# Designing a minibinder against a Vagococcus LURP-one-related family protein

Target sequence: MKKLYLKQQVFSFRDRFTIKDEREQDLYYVSGSIISLNKKLTIHDSTNQEVARIEEKLFKWLPQFSLVIANQEVAIIKKKLTFLKPSYVLEGTDITARGDFLSMNFTLARRGKSIATIKKAWFSWGDSYEISILDSEAELLTLGLVLAINFITNQESTTNTVNN

Starting binder: EEELVEELLEILEERGLDIDDDDLDEEEFVEAVEEFVETLDDDFKFQRGTGTDKNGNPYKFVSILKKDDGSDNYSPLLYFRKN

All structures and binding outcomes here are computed, not measured.

## The binder's strands and first helix

Round 1, with methionine in place of Phe61 (strand 2) and tyrosine in place of Lys82 (strand 3), is worth a look because it impairs predicted binding. Neither this variant nor the starting binder docks convincingly, so contacts cannot explain the difference. The starting binder remains the template.

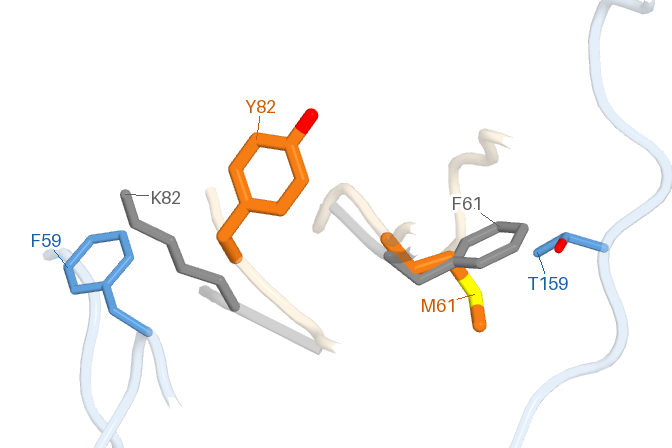
Tyrosine for Lys82 and methionine for Phe61 near target Phe59 and Thr159, with the old binder overlaid on the new pose (old side chains gray, new orange, target blue). Each close-up shows one of several predicted models, with close polar atoms joined by dashes; some don't hold up in repeat predictions, and the text doesn't count them.

Swapped into the template in round 2, tryptophan in place of Val5 (helix 1) weakens predicted binding. Again there is no reliable placement to interpret, and valine stays.

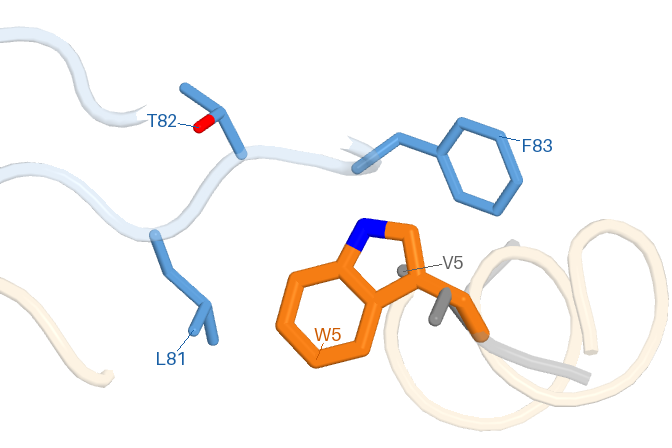
Tryptophan for Val5 near target Leu81, Thr82 and Phe83, with the old binder overlaid on the new pose.

Versus the template, round 3's aspartate in place of Asn55 (loop) and valine in place of Pro76 (strand 3) are predicted to bind better. A defined complex emerges, in which Asp55 forms a salt bridge with target Lys39 and rests against target Phe13 and Ile34. Val76 makes no consistent contact, but it restores a backbone NH that may help the strand. Either could be responsible, and both enter the template.

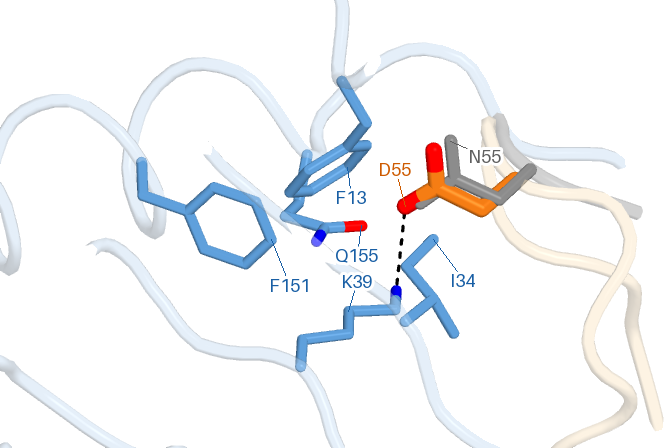
Aspartate for Asn55 among target Phe13, Ile34, Lys39, Phe151 and Gln155.

Round 4 puts tryptophan in place of Leu77 and tyrosine in place of Phe80, both in strand 3, and is notable for sharply impairing predicted binding. Leu77 lies against target Phe83, and Phe80 against target Trp61, Leu62 and Leu81; the variant has no dependable docking. Extra bulk or a hydroxyl may fit these nonpolar surfaces poorly. Both mutations are dropped.

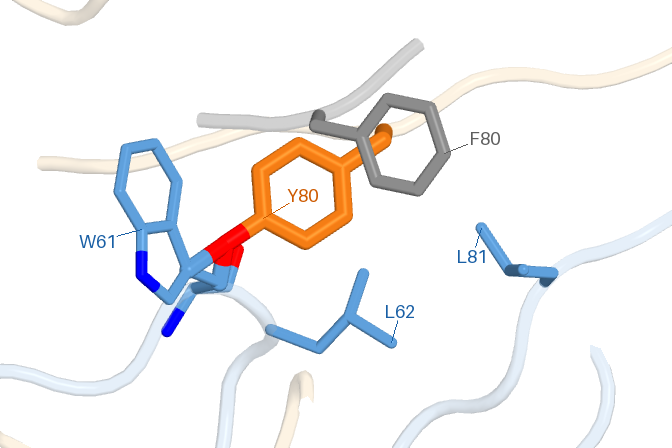
Tyrosine for Phe80 beside target Trp61, Leu62 and Leu81.

## Around target Trp61 and Val162

Introduced in round 5, threonine in place of Phe61 and arginine in place of Lys82 boost predicted binding. Threonine gives up phenylalanine's packing on target Asn160, Thr161 and Val162 and only grazes target Trp61. Arginine, like lysine, lies along target Phe59, Lys60 and Trp61, where its flat guanidinium may suit the aromatic rings. Elsewhere, binder Val5 reaches target Thr82 and binder Asn83 hydrogen-bonds to target Glu56, while other contacts disappear. The pair is kept, with the credit unresolved.

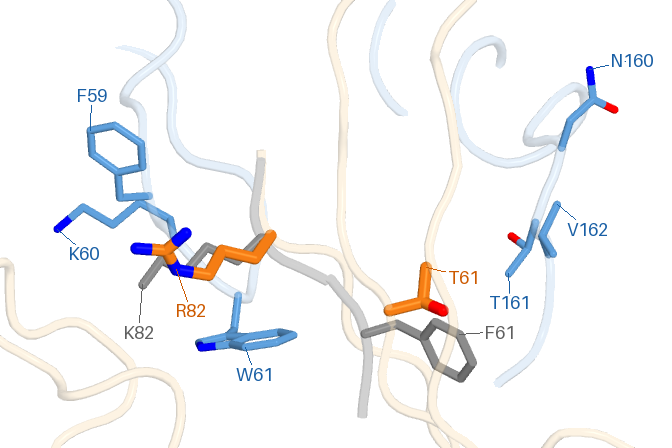
Arginine for Lys82 and threonine for Phe61, with target Phe59, Lys60, Trp61 and Asn160 to Val162.

Against the template, round 6's valine in place of Asn57 (strand 2), tryptophan in place of Thr61 and methionine in place of Phe80 give better predicted binding. Valine settles on target Leu37, which asparagine only brushed. Tryptophan covers target Asn160 to Val162 and hydrogen-bonds to the Thr161 backbone. Methionine retains target Trp61 and Leu62, while binder Leu8 picks up target Leu81, and binder Leu4 and Phe36 meet target Phe83. Broader nonpolar packing plausibly outweighs the hydrogen bonds lost elsewhere, and all three carry forward.

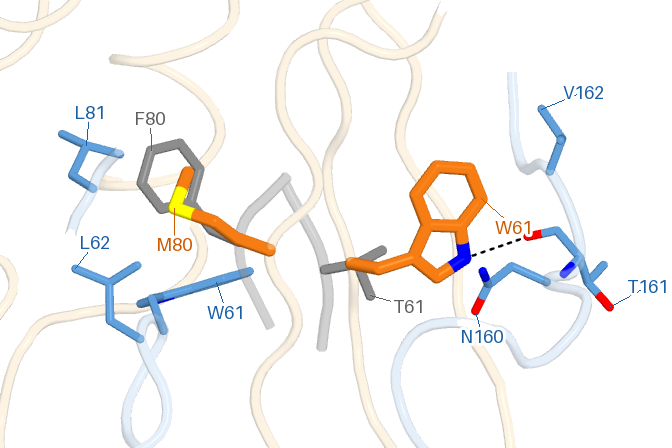
Methionine for Phe80 and tryptophan for Thr61, with target Trp61, Leu62, Leu81 and Asn160 to Val162.

Round 7, with arginine in place of Gln47 (strand 1) and leucine in place of Lys60 (strand 2), is worth a look because it hardly moves predicted binding. Glutamine skims target Val162, whereas arginine hydrogen-bonds to the target's Asn163 backbone. Leucine, like lysine, scarcely reaches target Trp61. Both positions seem peripheral, and the template stands.

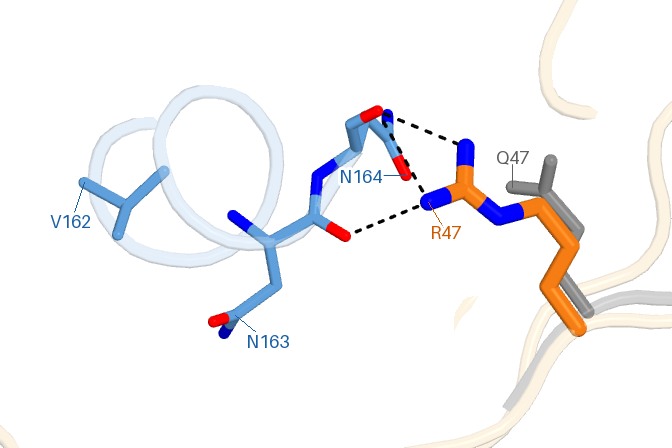
Arginine for Gln47 beside target Val162, Asn163 and Asn164.

Swapped in for round 8, tryptophan in place of Phe29 (helix 2) greatly reduces predicted binding. Either ring sits against target Trp61, and binder Ile19 and Glu26 now join it there, but binder Phe36 leaves target Phe83. The larger ring may displace the helix, though contacts alone hardly explain so large a drop. Phenylalanine stays.

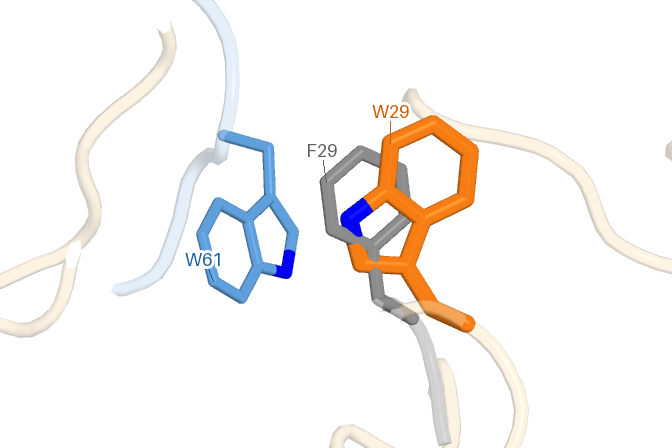
Tryptophan for Phe29 beside target Trp61.

## Target Leu81 to Leu84, Lys39 and neighbouring surfaces

Versus the template, round 9's isoleucine in place of Leu8 (helix 1), arginine in place of Asp22 (loop) and alanine in place of Leu77 are predicted to bind worse. Isoleucine loses most of leucine's contact with target Leu81. Arginine trades a salt bridge to target Lys60 for packing on target Phe59. Alanine keeps the backbone hydrogen bond to target Leu84 but sheds the packing on that residue and target Phe83. Any of these losses could matter, and no mutation is retained.

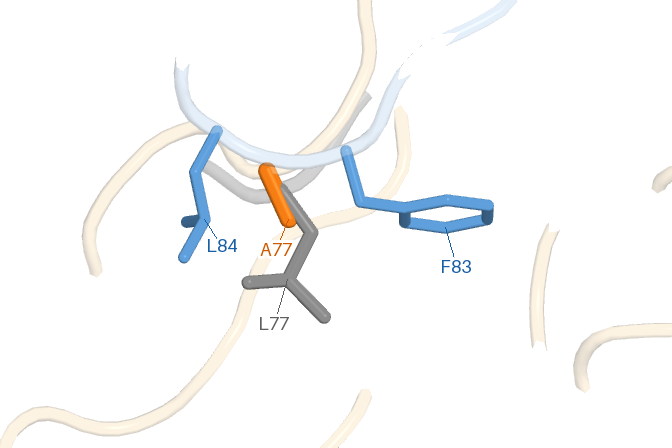
Alanine for Leu77 beside target Phe83 and Leu84.

Round 10, with asparagine in place of Asp53 (strand 1) and serine in place of Met80, merits attention because it severely impairs predicted binding. Neutral asparagine forfeits the salt bridge to target Lys39, and small, polar serine reaches target Trp61 but no longer Leu62. The binder shifts, breaking the backbone bond between its Leu77 and target Leu84. Lost charge and lost nonpolar bulk may both contribute; the template is unchanged.

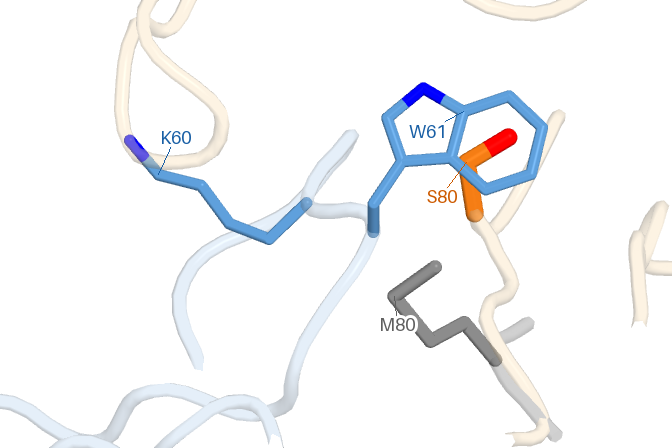
Serine for Met80 near target Lys60 and Trp61, with the old binder overlaid on the new pose.

Placed in the template in round 11, tryptophan in place of Leu4 (helix 1) and serine in place of Arg81 (strand 3) strengthen predicted binding. Tryptophan offers target Phe83 a broader face than leucine does. Serine gives up arginine's packing and hydrogen bond at target Gln155 and makes only glancing contacts. However, binder Asp53 now hydrogen-bonds to that glutamine and binder Tyr79 to target Thr159, perhaps using the freed space, and binder Ile64 reaches target Phe83. Both mutations are adopted, their shares unknown.

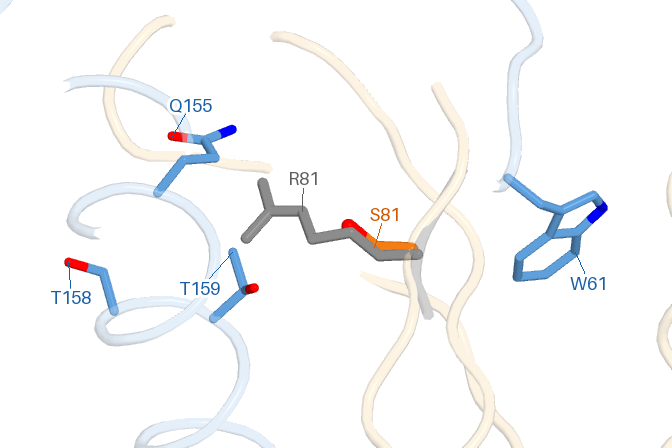
Serine for Arg81 near target Trp61, Gln155, Thr158 and Thr159.

Compared with the template, round 12's phenylalanine in place of Lys60 and lysine in place of Arg82 are predicted to bind far worse. Binder Lys60 only skims target Trp61, while Arg82 runs along target Phe59 to Trp61; the variant cannot be placed reliably. Losing arginine is a plausible cause, but earlier designs dock with lysine here, and the phenylalanine may share the blame. Neither is kept.

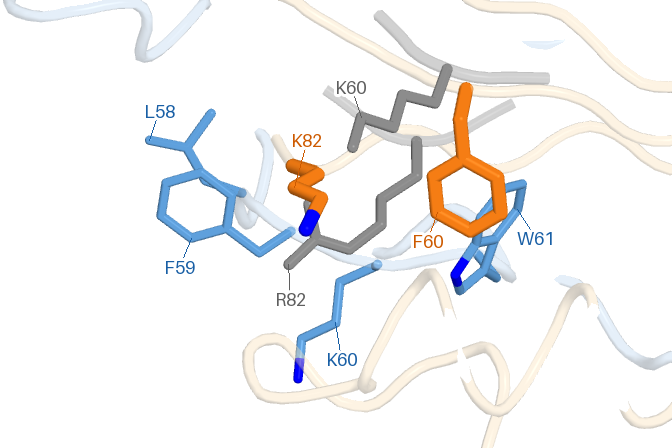
Lysine for Arg82 and phenylalanine for Lys60 near target Leu58 to Trp61, with the variant overlaid on the earlier pose.

Round 13's proline in place of Glu26 (helix 2) is worth a look because it improves predicted binding. Both residues make only marginal contact with target Trp61, so the interface offers no explanation. Proline may stiffen the beginning of the helix. It joins the template.

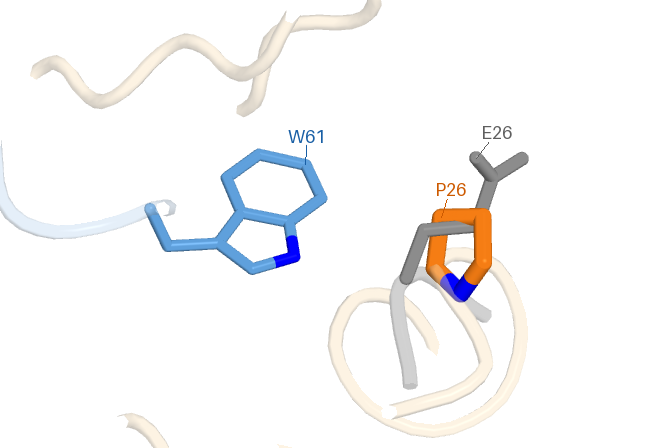
Proline for Glu26 near target Trp61.

Swapped into the template in round 14, valine in place of Leu8 and tyrosine in place of Asp53 greatly weaken predicted binding. Shorter valine falls away from target Leu81. Tyrosine keeps a hydrogen bond to target Gln155 and leans on it and Thr159, but cannot replace the salt bridge to target Lys39. Binder Phe36 and Ile64 also leave target Phe83. As in rounds 9 and 10, leucine's reach and aspartate's charge are plausible factors, but neither is isolated. Both mutations are discarded.

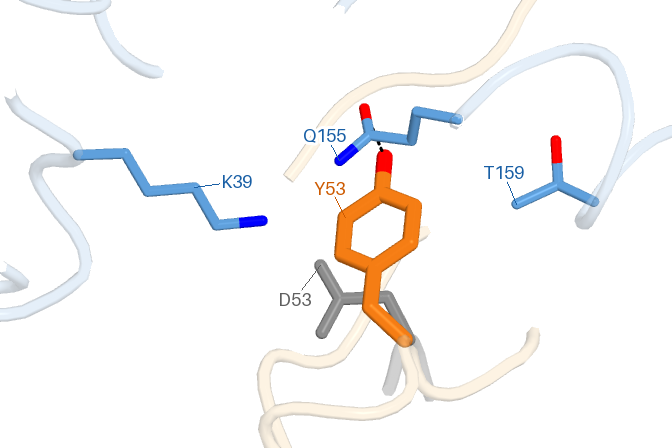
Tyrosine for Asp53 among target Lys39, Gln155 and Thr159.

## Along target Phe59 to Leu62

Versus the template, round 15's valine in place of Ile19 (loop) is predicted to bind worse. Both residues touch target Leu62, but binder Tyr59 and Trp61 lose their hydrogen bonds to target Asn163, despite new contacts elsewhere. Removing a methyl group may subtly reseat the binder. Isoleucine stays.

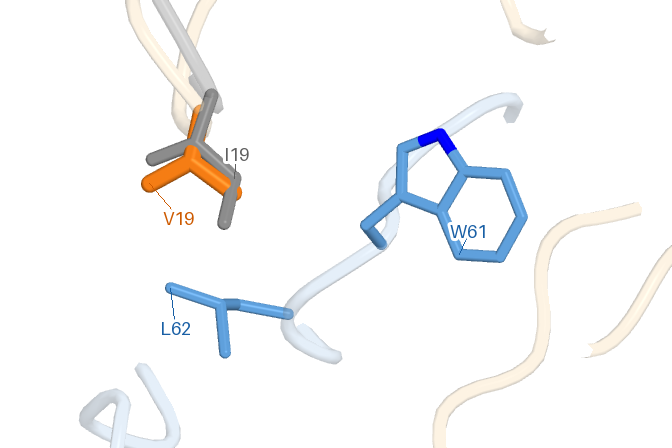
Valine for Ile19 beside target Trp61 and Leu62.

Round 16, with lysine in place of Ile19 and glutamate in place of Asp20 in the same loop, is of interest because it sharply impairs predicted binding. Ile19 rests on target Leu62, while Asp20 makes a backbone hydrogen bond with target Lys60 and a salt bridge with target Lys78. The variant has no trustworthy docking. A positive charge probably suits this nonpolar, lysine-flanked spot poorly, and the longer acid may be misaligned. The template stands.

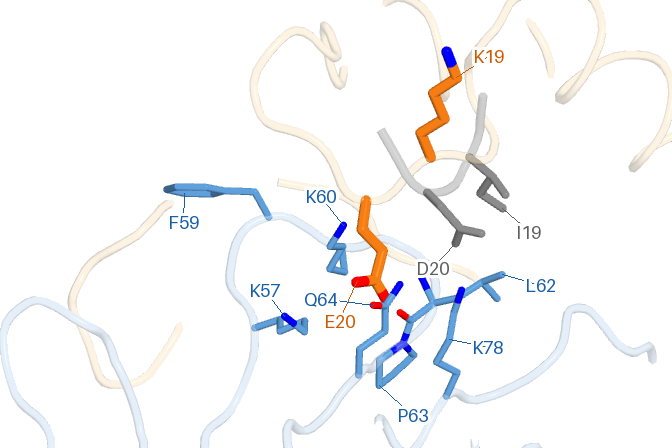
Glutamate for Asp20 and lysine for Ile19 near target Lys60, Leu62 and Lys78, with the variant overlaid on the earlier pose.

Swapped in alone in round 17, tyrosine in place of Arg82 greatly reduces predicted binding. Arginine tracks along target Phe59, Lys60 and Trp61, whereas the tyrosine variant finds no convincing placement. The site appears to prefer a long, flexible cation to an aromatic ring, consistent with round 1. Arginine stays.

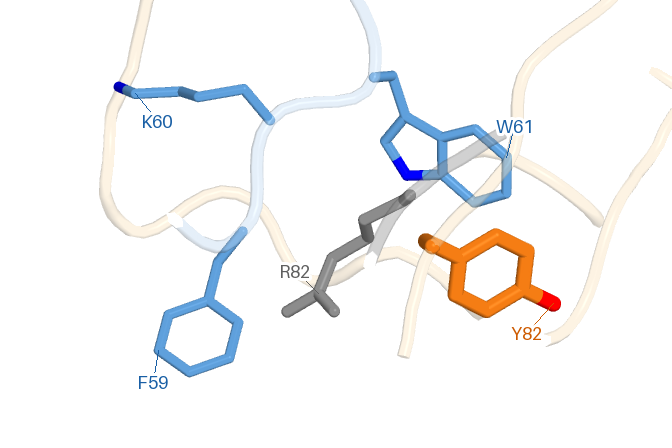
Tyrosine for Arg82 near target Phe59, Lys60 and Trp61, with the variant overlaid on the earlier pose.

## The whole interface

The best design is the template from round 13, which docks with confidence and is predicted to bind far better than the starting binder.

Final binder: EEEWVEELLEILEERGLDIDDDDLDPEEFVEAVEEFVETLDDDFKFQRGTGTDKDGVPYKWVSILKKDDGSDNYSVLLYMSRN

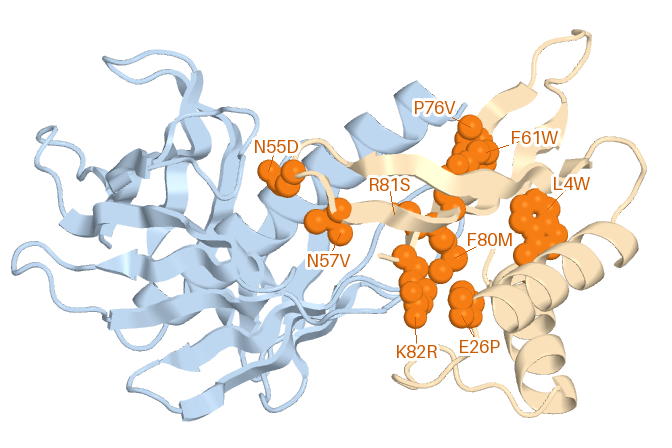
The final complex, with the target pale blue, the binder pale orange and side chains that differ from the start as orange spheres.

The predictions favor nonpolar cover for two target loops. Binder Phe29, Val30, Val62, Met80 and Ile19 gather around target Trp61 and Leu62, with Arg82 alongside. Binder Trp4, Val5, Leu8, Phe36, Ile64 and Leu78 cover target Leu81 to Phe83, while binder Leu77 adds packing and a backbone hydrogen bond at target Leu84.

They also favor acids facing the target's lysines: binder Asp53 and Asp55 at Lys39, Asp22 at Lys60, and Asp20 at Lys78. Binder Tyr59, Trp61 and Tyr79 supply rings that pack and hydrogen-bond around target Thr159 and Asn163, and proline is preferred to glutamate at binder position 26.

Single mutations argue against tryptophan at binder position 29, valine at 19 and tyrosine at 82, and, on the starting binder, tryptophan at 5. Combined mutations suggest, less certainly, avoiding removal of the acids at 22 and 53, beta-branched residues at 8, much smaller or larger side chains at 77, and hydroxyl groups at 80.